# Minibinder substitutions against a Dyadobacter MBL fold metallo-hydrolase

The target is an MBL fold metallo-hydrolase from Dyadobacter.

Target sequence: MEILPLEEGIYSVDKKKNLSPVTGLDSAQVPGFLQMAVRPFLIRLKNDLVLLDCGLGIVNGSYMMTSVLGHHGINSGQITKVLLSHLHKDHIEGLGYFQNSEFVQQFGNATIYANRQEHDYALSQKGNPSYNDDLVEQLAGFPNLQLMDAMQGNLSPEIYFEVVDGHTPYHLAFRISEGDQTIFYGGDNLPQAHYLDYHIAYKTDYDGKKAMTLRQKWQNESKHKHWTVLLYHDLKLPMLKFNN

Starting minibinder: MAKFKHLLKRGSEIDVTIELDDEGIYVATLDPDDPLPFIVEIPKDSLDDAYKKVEEFLELVDTDPSIPAN

Structure prediction before any mutation:
């Protein structure tokens, strides 16, 4: 199993949930702005090429997936599975881009997995700046989208999912195992390493207390079972391996 | 319940509220009235322990832009 972080860069997030690229030393001079990495993961398995979330899509006129996949000699047509942890815009806009009000997805040879009940929730949240309403409405038209009803299960012998809630209702967590390697991806329930040192919840979390409880559970499991934990938003560390 | 303001080295002020939740755990909320960006809840068993943990966290907020700082 090969784990490939797709570094889309560092972004500042304003009060309206607009993301702007952070370049150079300017970021240190802007008080009150949240900064985060945007880092999908590409997982190469023997029989699958798996994308964990999709990032931002078009940034400064360029489709980010072209460059971040291309860095590894890969194009979007080679992806076999796309796993969406949740439907917030910074995790799904990279599925493609809009042309003339139509969303043109770029992963036509993949099965795209998402939770049906979260999709229903996202449709009910029109005007919530965490969602791209136009994209959420067009997702159901994707011929290769598989909306999942199960609360847990296997997508393949290697890939396990569970509905965990926390950051969003019906938020998914993924575990991928091949050989003696196991990775764990908790999405925005565990977005960065410091969340293991501090019991942090966002004001906008659906169930912030559950998100905090989940992180303690996952820290204990990862330490005991020697999992590699993937971090989508950590500014410095793409992943953690617990030793003890 | 405690309420106070913390002045970040980066120049902004954070309102801090420490309250007891329904489960009997103290929870610190940063900028409780600001609907954006991220709030942080830091559960502790006593007010003194919650205060100490909030002070530690505010030092991190001063130095790490990935943690919300109004």
């Amino acid at each position: 199993m090969e784990i490939l972080p797709l570094e889309e860069g560092i972004y500042s997030v304003d009060k309206k949930k607009n993301l702007s690229p952070v370049t150079g030393l300017d970021s240190a001079q802007v008080p009150g702005f949240l900064q985060m990495a945007v880092r999908p993961f590409l997982i190469r398995l023997k029989n699958d090429l798996v994308l964990l979330d999709c990032g931002l899509g078009i940034v400064n006129g360029s489709y980010m997936m072209t460059s971040v996949l291309g860095h590894h000699g890969i194009n979007s047509g080679q992806i076999t599975k796309v796993l969406l942890s949740h439907l917030h815009k910074d995790h799904i806009e990279g599925l493609g881009y809009f042309q003339n009000s139509e969303f043109v997805q770029q992963f036509g040879n993949a099965t795209i997995y998402a939770n049906r009940q979260e999709h229903d929730y996202a449709l009910s949240q029109k005007g919530n700046p965490s969602y791209n309403d136009d994209l959420v409405e067009q997702l159901a038209g994707f011929p290769n989208l598989q909306l999942m009803d199960a609360m847990q299960g296997n997508l393949s012998p290697e890939i396990y999912f569970e509905v965990v809630d926390g950051h969003t209702p019906y938020h998914l967590a993924f575990r991928i195992s091949e050989g003696d390697q196991t990775i764990f991806y908790g999405g925005d329930n565990l977005p960065q390493a410091h969340y293991l040192d501090y019991h942090i919840a966002y004001k906008t979390d659906y169930d912030g207390k559950k998100a905090m409880t989940l992180r303690q559970k996952w820290q204990n499991e990862s330490k005991h079972k020697h999992w590699t934990v993937l971090l989508y938003h950590d500014l410095k560390l793409p992943m953690l391996k617990f030793n003890n | 319940m405690a309420k106070f303001k913390h002045l970040l080295k980066r120049g902004s002020e954070i309102d801090v509220t420490i309250e007891l939740d329904d489960e009997g755990i103290y929870v610190a909320t940063l900028d409780p009235d600001d609907p954006l960006p991220f709030i942080v809840e830091i559960p502790k068993d006593s007010l003194d322990d919650a205060y100490k943990k909030v002070e530690e966290f505010l030092e991190l907020v001063d130095t790490d832009p990935s943690i919300p700082a109004n």

However plausible they look, all structures and binding effects here are computed predictions, not measurements.

## 1. S66→W

For the S66→W candidate, we'd expect binding on par with the starting design, which remains the baseline. The loop serine hydrogen-bonds to target Q192 and touches L235. Tryptophan instead rests against target H194 and hydrogen-bonds to it, while binder D64 loses its bond to that histidine. The exchange appears roughly even.

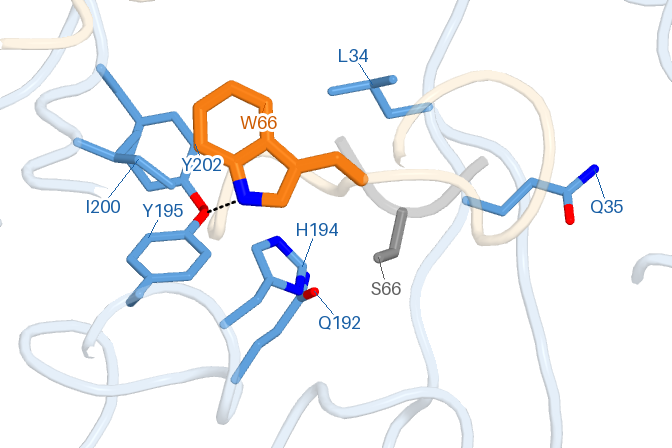
S66→W near target Q192 and H194, with the old side chain gray, the new one orange and target residues blue. Each close-up shows one of several predicted models, with close polar atoms joined by dashes; only those that persist from model to model count as bonds in the text.

## 2. E56→I/L60→V

The predicted consequence of E56→I/L60→V is preserved binding, so the baseline stands. On the helix, I56 loses glutamate's marginal contact with target Y198, and the shorter V60 keeps Y198 but no longer reaches H194. Binder K53 also leaves Y198, but I67 picks up target H194, perhaps compensating.

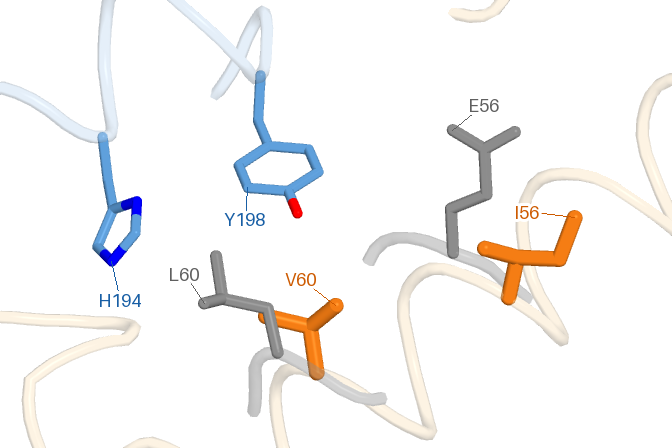
E56→I/L60→V beside target H194 and Y198.

## 3. F38→K/E56→L

Following F38→K/E56→L, predicted binding is reduced, and neither substitution is kept. The candidate cannot be placed reliably on the target, so its contacts are unknown. In the baseline, strand residue F38 lies against target Y202, while E56 only grazes Y198. Replacing an aromatic ring with a flexible, charged chain is the likelier cost, though the effects are not separated.

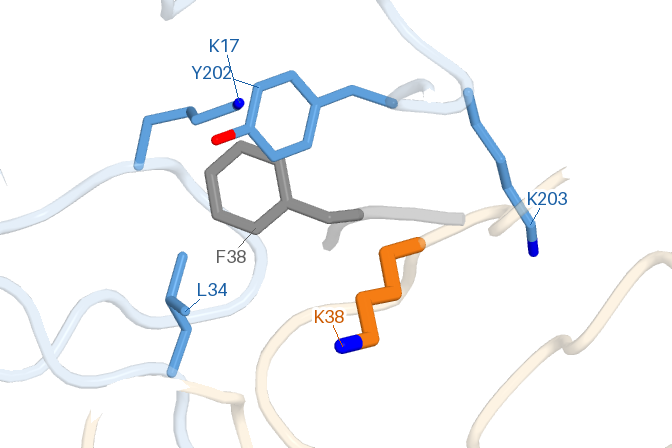
F38→K laid onto the earlier pose, near target L34, Y202 and K203.

## 4. I39→L/A69→F

All told, I39→L/A69→F is predicted to bind much like the baseline, which stays. Strand position 39 trades faint contacts with target I200 and A201 for equally faint ones with Y198 and H199. In the tail, F69 leans on target G32, replacing alanine's backbone hydrogen bond there, and I67 gains H194. Neither new side chain seems to find a substantial hydrophobic partner.

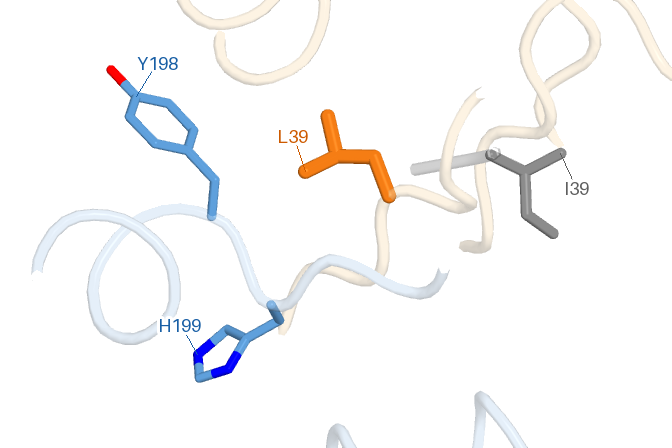
I39→L near target Y198 and H199, with the old binder laid onto the new pose.

## 5. F38→Y/I67→F

For F38→Y/I67→F, we'd expect far stronger binding, and it becomes the baseline. Loop residue I67 only brushes target L34, whereas F67 settles against H194 and I200. Y38 keeps target Y202 and adds I200, and binder E23 gains a salt bridge to target K209. Better coverage of this aromatic and aliphatic patch probably helps, but this candidate alone cannot apportion the credit.

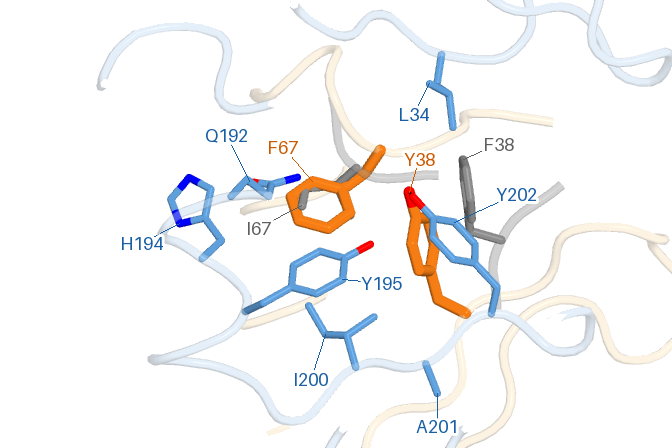
F38→Y/I67→F near target H194, I200 and Y202, with the old binder laid onto the new pose.

## 6. E56→F/F67→E

The computed consequence of E56→F/F67→E is greatly weakened binding, and the pair is dropped. No dependable binding arrangement emerges. In the baseline, E56 lies against target Y198 and F67 covers H194 and I200. A carboxylate would be costly to bury against that patch, although the bulky F56 may share the blame.

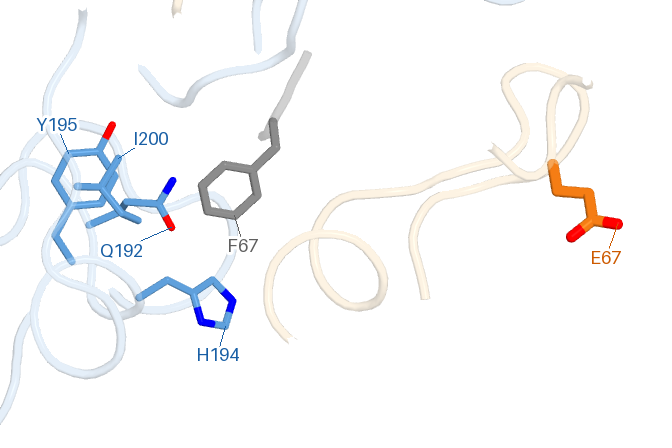
F67→E laid onto the earlier pose, near target H194, Y195 and I200.

## 7. D21→N/F67→Y

Following D21→N/F67→Y, modelled binding is reduced, leaving the baseline in place. Neutral N21 loses the strand's salt bridge to target K209. Y67 merely skims target Q29, F33, L34, H194 and I200, where phenylalanine sat firmly on the last two, and binder S66 leaves target L235. Either the lost charge or a poorly accommodated hydroxyl could be responsible.

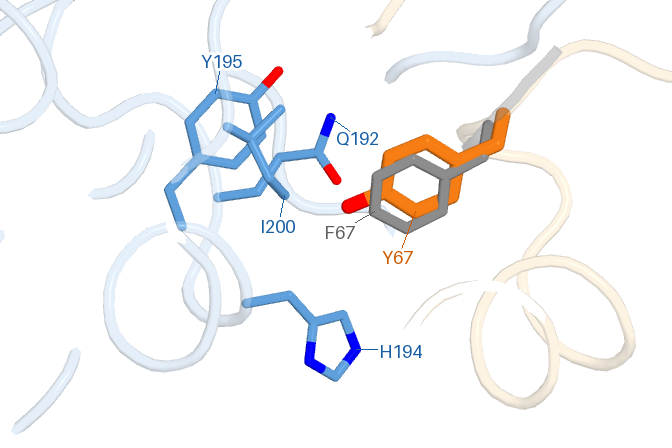
F67→Y near target Q192, H194, Y195 and I200.

## 8. P35→G

All told, P35→G is predicted to bind about as well as the baseline and is not adopted here. The loop proline grazes target T204, while the more flexible glycine makes a backbone hydrogen bond to K15. The binder shifts, with I39 gaining target A201 and K203 as the helix loses contacts with Y198, I200 and H194. These changes seem to cancel.

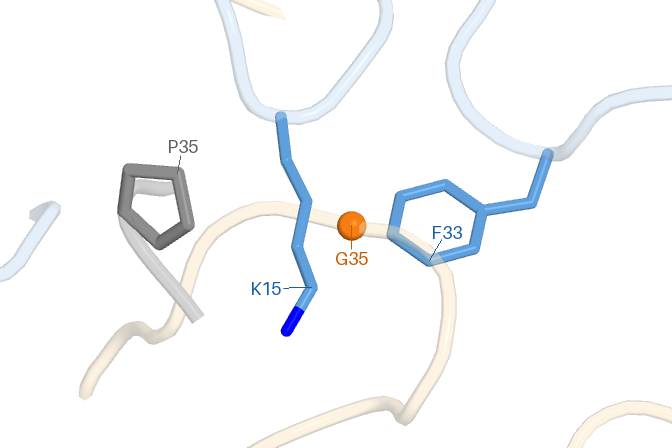
P35→G near target K15 and F33, with the old binder laid onto the new pose.

## 9. Y38→F

For Y38→F, we'd expect far stronger binding, making this the new baseline. Without the hydroxyl, the ring keeps target I200 and Y202 and adds Y195 and A201, suggesting a closer fit to a nonpolar site. Neighboring I39 gains target A201, K203 and M212, although D64 and P68 lose contacts. Only I67→F now differs from the start, which isolates its large predicted benefit.

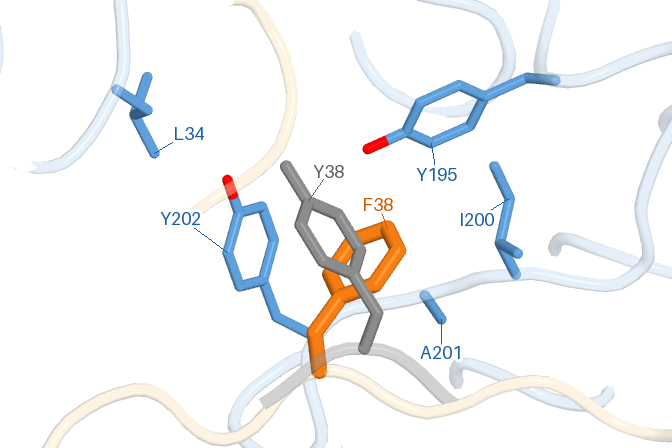
Y38→F among target Y195, I200, A201 and Y202.

## 10. L36→D

The predicted consequence of L36→D is preserved binding, so the baseline is unchanged. The loop leucine touches target K17, F33 and T204. Aspartate gives up F33, but forms a salt bridge with K17, hydrogen-bonds to T204 and touches Y202. The polar gains may only just repay the lost hydrophobic contact and the cost of shedding water.

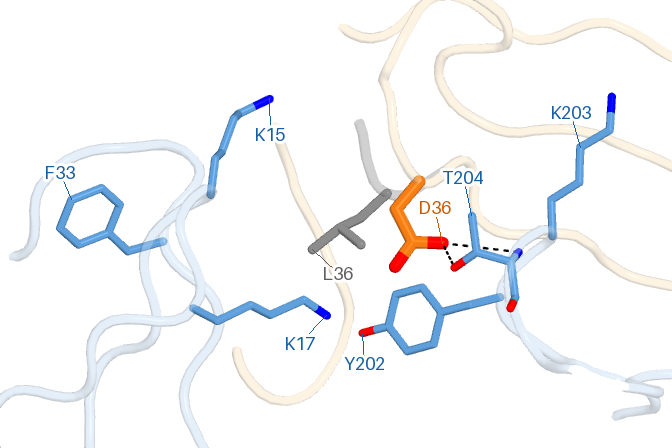
L36→D near target K17, F33, Y202 and T204.

## 11. S12→T

Following S12→T, predicted binding is sharply reduced, and serine stays. Neither residue holds a steady target contact from this strand position, yet binder F38 loses target Y195 and A201, and L36 loses K17. Threonine's extra methyl may disturb the binder's local structure, but direct contacts do not explain the result.

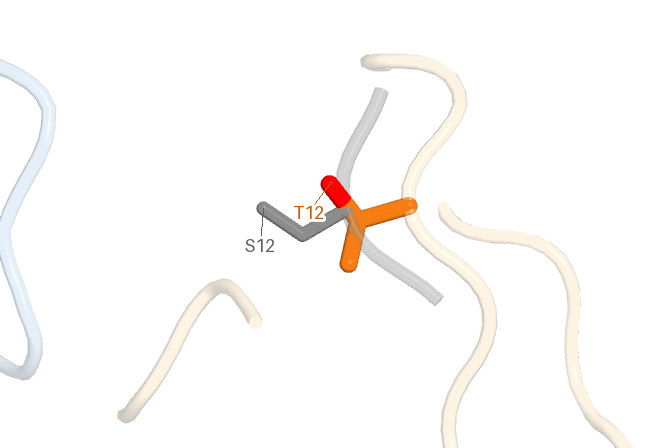
S12→T, with no target residue close enough to draw.

## 12. Y26→W

All told, Y26→W is predicted to bind much more weakly and is set aside. This strand position has no lasting target contact with either ring. Binder F38 again loses target Y195 and A201, and I39 loses A201, despite gains by P32, D64 and P68. The larger indole may alter the binder's internal packing and so unseat those residues.

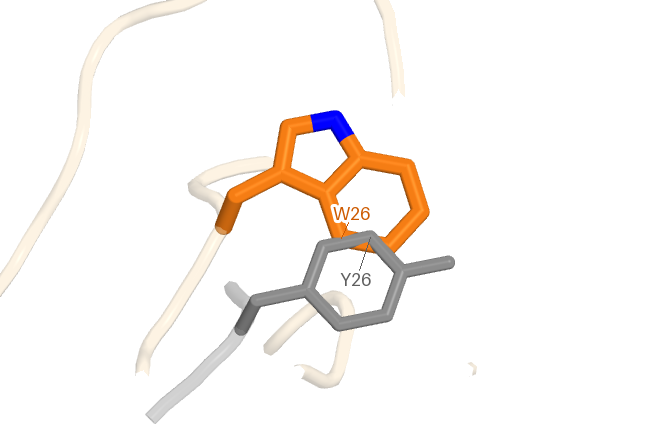
Y26→W, with no target residue within drawing range.

## 13. S12→T/D48→E

For S12→T/D48→E, we'd expect far weaker binding, so the baseline holds. Neither the strand nor the helix position engages the target, before or after. Binder E23 loses its salt bridge to target K209, and L36 leaves K17 and F33. S12→T alone carries a large predicted penalty, and D48→E evidently does not rescue it.

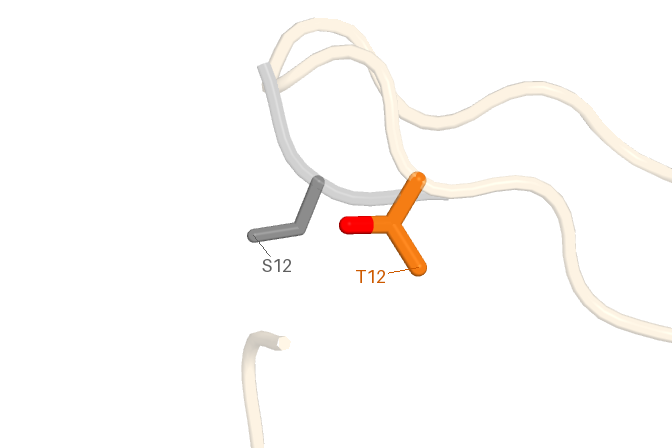
S12→T, with no target residue near enough to show.

## 14. P35→G/L36→D

The modelled consequence of P35→G/L36→D is strengthened binding, and the pair enters the baseline. G35 only brushes target K15, which proline lay against, and F33. D36 trades leucine's contacts with target K17, F33 and T204 for a K17 salt bridge and contact with Y202.

The binder shifts, bringing L8 onto target F33 and R10 onto G32. It gives up the salt bridges from D21 to target K209 and from D34 to target K15, along with F38's contact with target Y195. Each substitution looks neutral alone, though P35→G was tried on an earlier baseline, so glycine's flexibility may let aspartate be used to better effect.

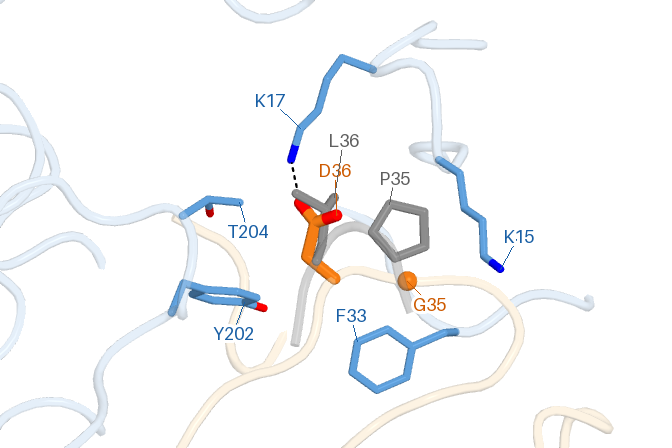
P35→G/L36→D near target K15, K17, F33 and Y202.

## 15. E41→A/S66→G

Following E41→A/S66→G, predicted binding is essentially unaltered, and the baseline is retained. Strand residue A41 loses the salt bridge to target K209 but keeps the backbone bond to H199 and contact with M212. G66 keeps its backbone bond to target Q192, while binder P65 takes over L235. The backbone seems to matter more than the side chain at both positions.

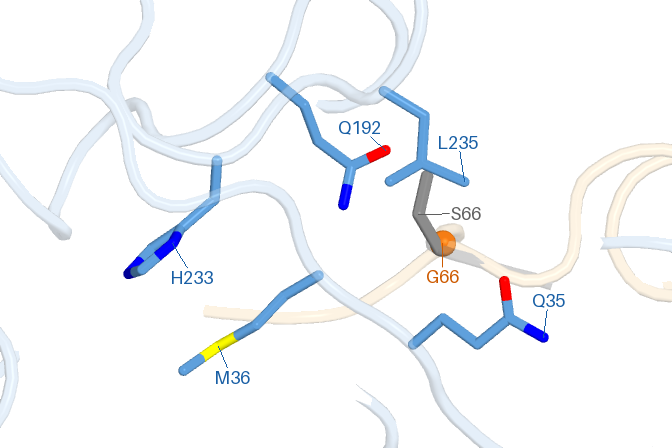
S66→G near target Q192 and L235.

## 16. P37→R

All told, P37→R is predicted to bind far more weakly and is not kept. Arginine preserves the loop's backbone bond and contact with target K203, but brings a positive charge close to that lysine. Binder L8 and R10 also lose contacts with target G32 and F33. Charge repulsion and the loss of proline's rigidity are both plausible causes.

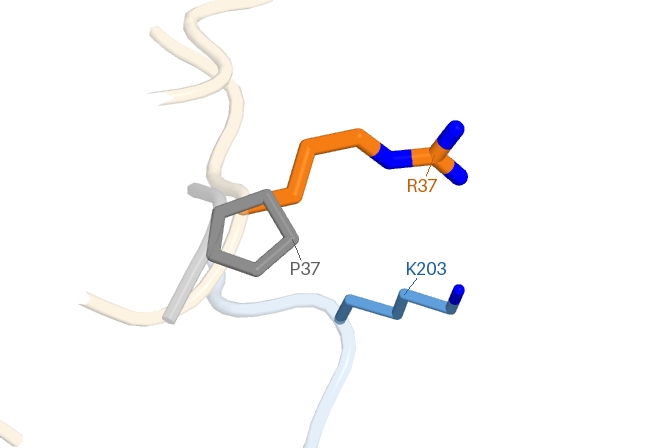
P37→R beside target K203.

## 17. I39→M/A69→K

For I39→M/A69→K, we'd expect much weaker binding, and the baseline stays. M39 retains the strand's pairing with target A201 but loses M212. A69 now sits against target L34 and M36 with a backbone bond to Q192, whereas K69 finds no stable partner. Binder R10 and S12 also lose contacts with target G32 and F33. Lysine probably suits that nonpolar spot poorly, but methionine may contribute.

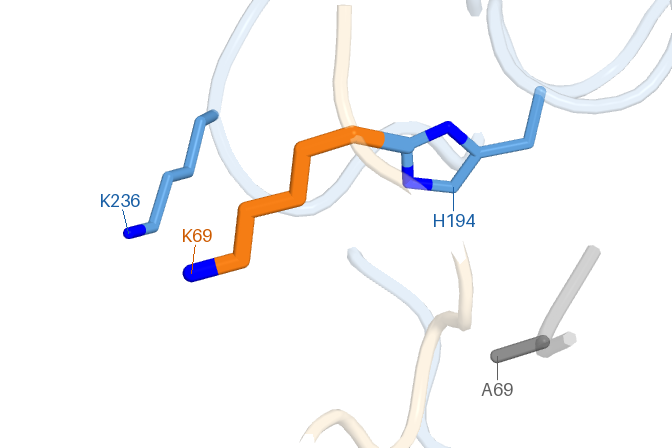
A69→K near target H194 and K236, with the old binder laid onto the new pose.

## 18. R10→K/A69→I

The predicted consequence of R10→K/A69→I is greatly weakened binding, so neither is carried forward. R10 hydrogen-bonds to the backbone of target G32 and F33, which lysine, lacking the broad guanidinium group, only skims. I69 exchanges target L34, M36 and Q192 for F33, and binder S12 loses its hold on F33. Either substitution could be loosening the grip on this loop.

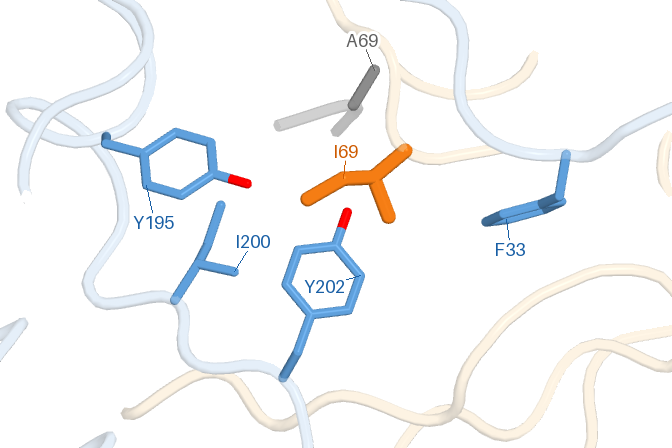
A69→I near target F33, Y195, I200 and Y202, with the old binder laid onto the new pose.

## The resulting design and what the target favors

The best design is candidate 14, carrying P35→G/L36→D/I67→F. It is predicted to bind far more strongly than the start, with a confidently modelled interface.

Final sequence: MAKFKHLLKRGSEIDVTIELDDEGIYVATLDPDDGDPFIVEIPKDSLDDAYKKVEEFLELVDTDPSFPAN

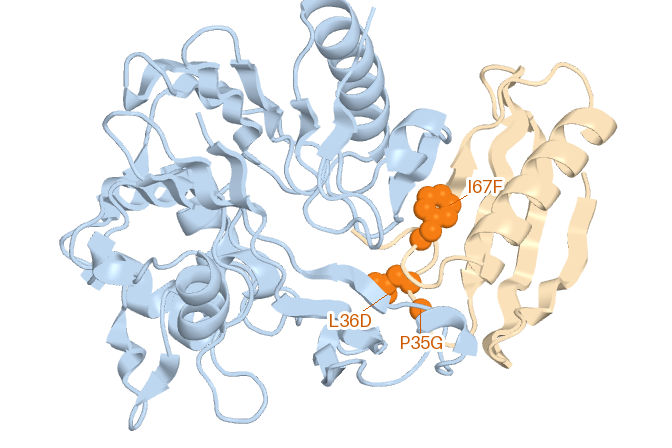
The final complex, with the target pale blue, the binder pale orange and side chains that differ from the start as orange spheres.

The predictions favor phenylalanine at binder position 67, against target H194, Y195 and I200, and at 38, against target F33 and Y202. Tyrosine is inferior at 38, and candidates with a charge at either position or tyrosine at 67 fare worse, though each carries a second substitution.

Binder P37, I39 and E41 pair through their backbones with target K203, A201 and H199, while the helix covers Y198, I200 and H194. The models favor a flexible G35 together with an acidic D36 facing target K17. They also favor keeping R10 and S12, which hydrogen-bond to the target's G32–F33 backbone, and a small A69 against target L34 and M36. Added bulk at 69 is tolerated in the starting design, but appears only in poorer candidates once alanine occupies that site.

Position 66 appears permissive, and individual salt bridges to target K209 look dispensable. The predictions argue against arginine at 37 beside target K203, and against enlarging S12 or Y26, where even conservative substitutions without direct target contact are costly.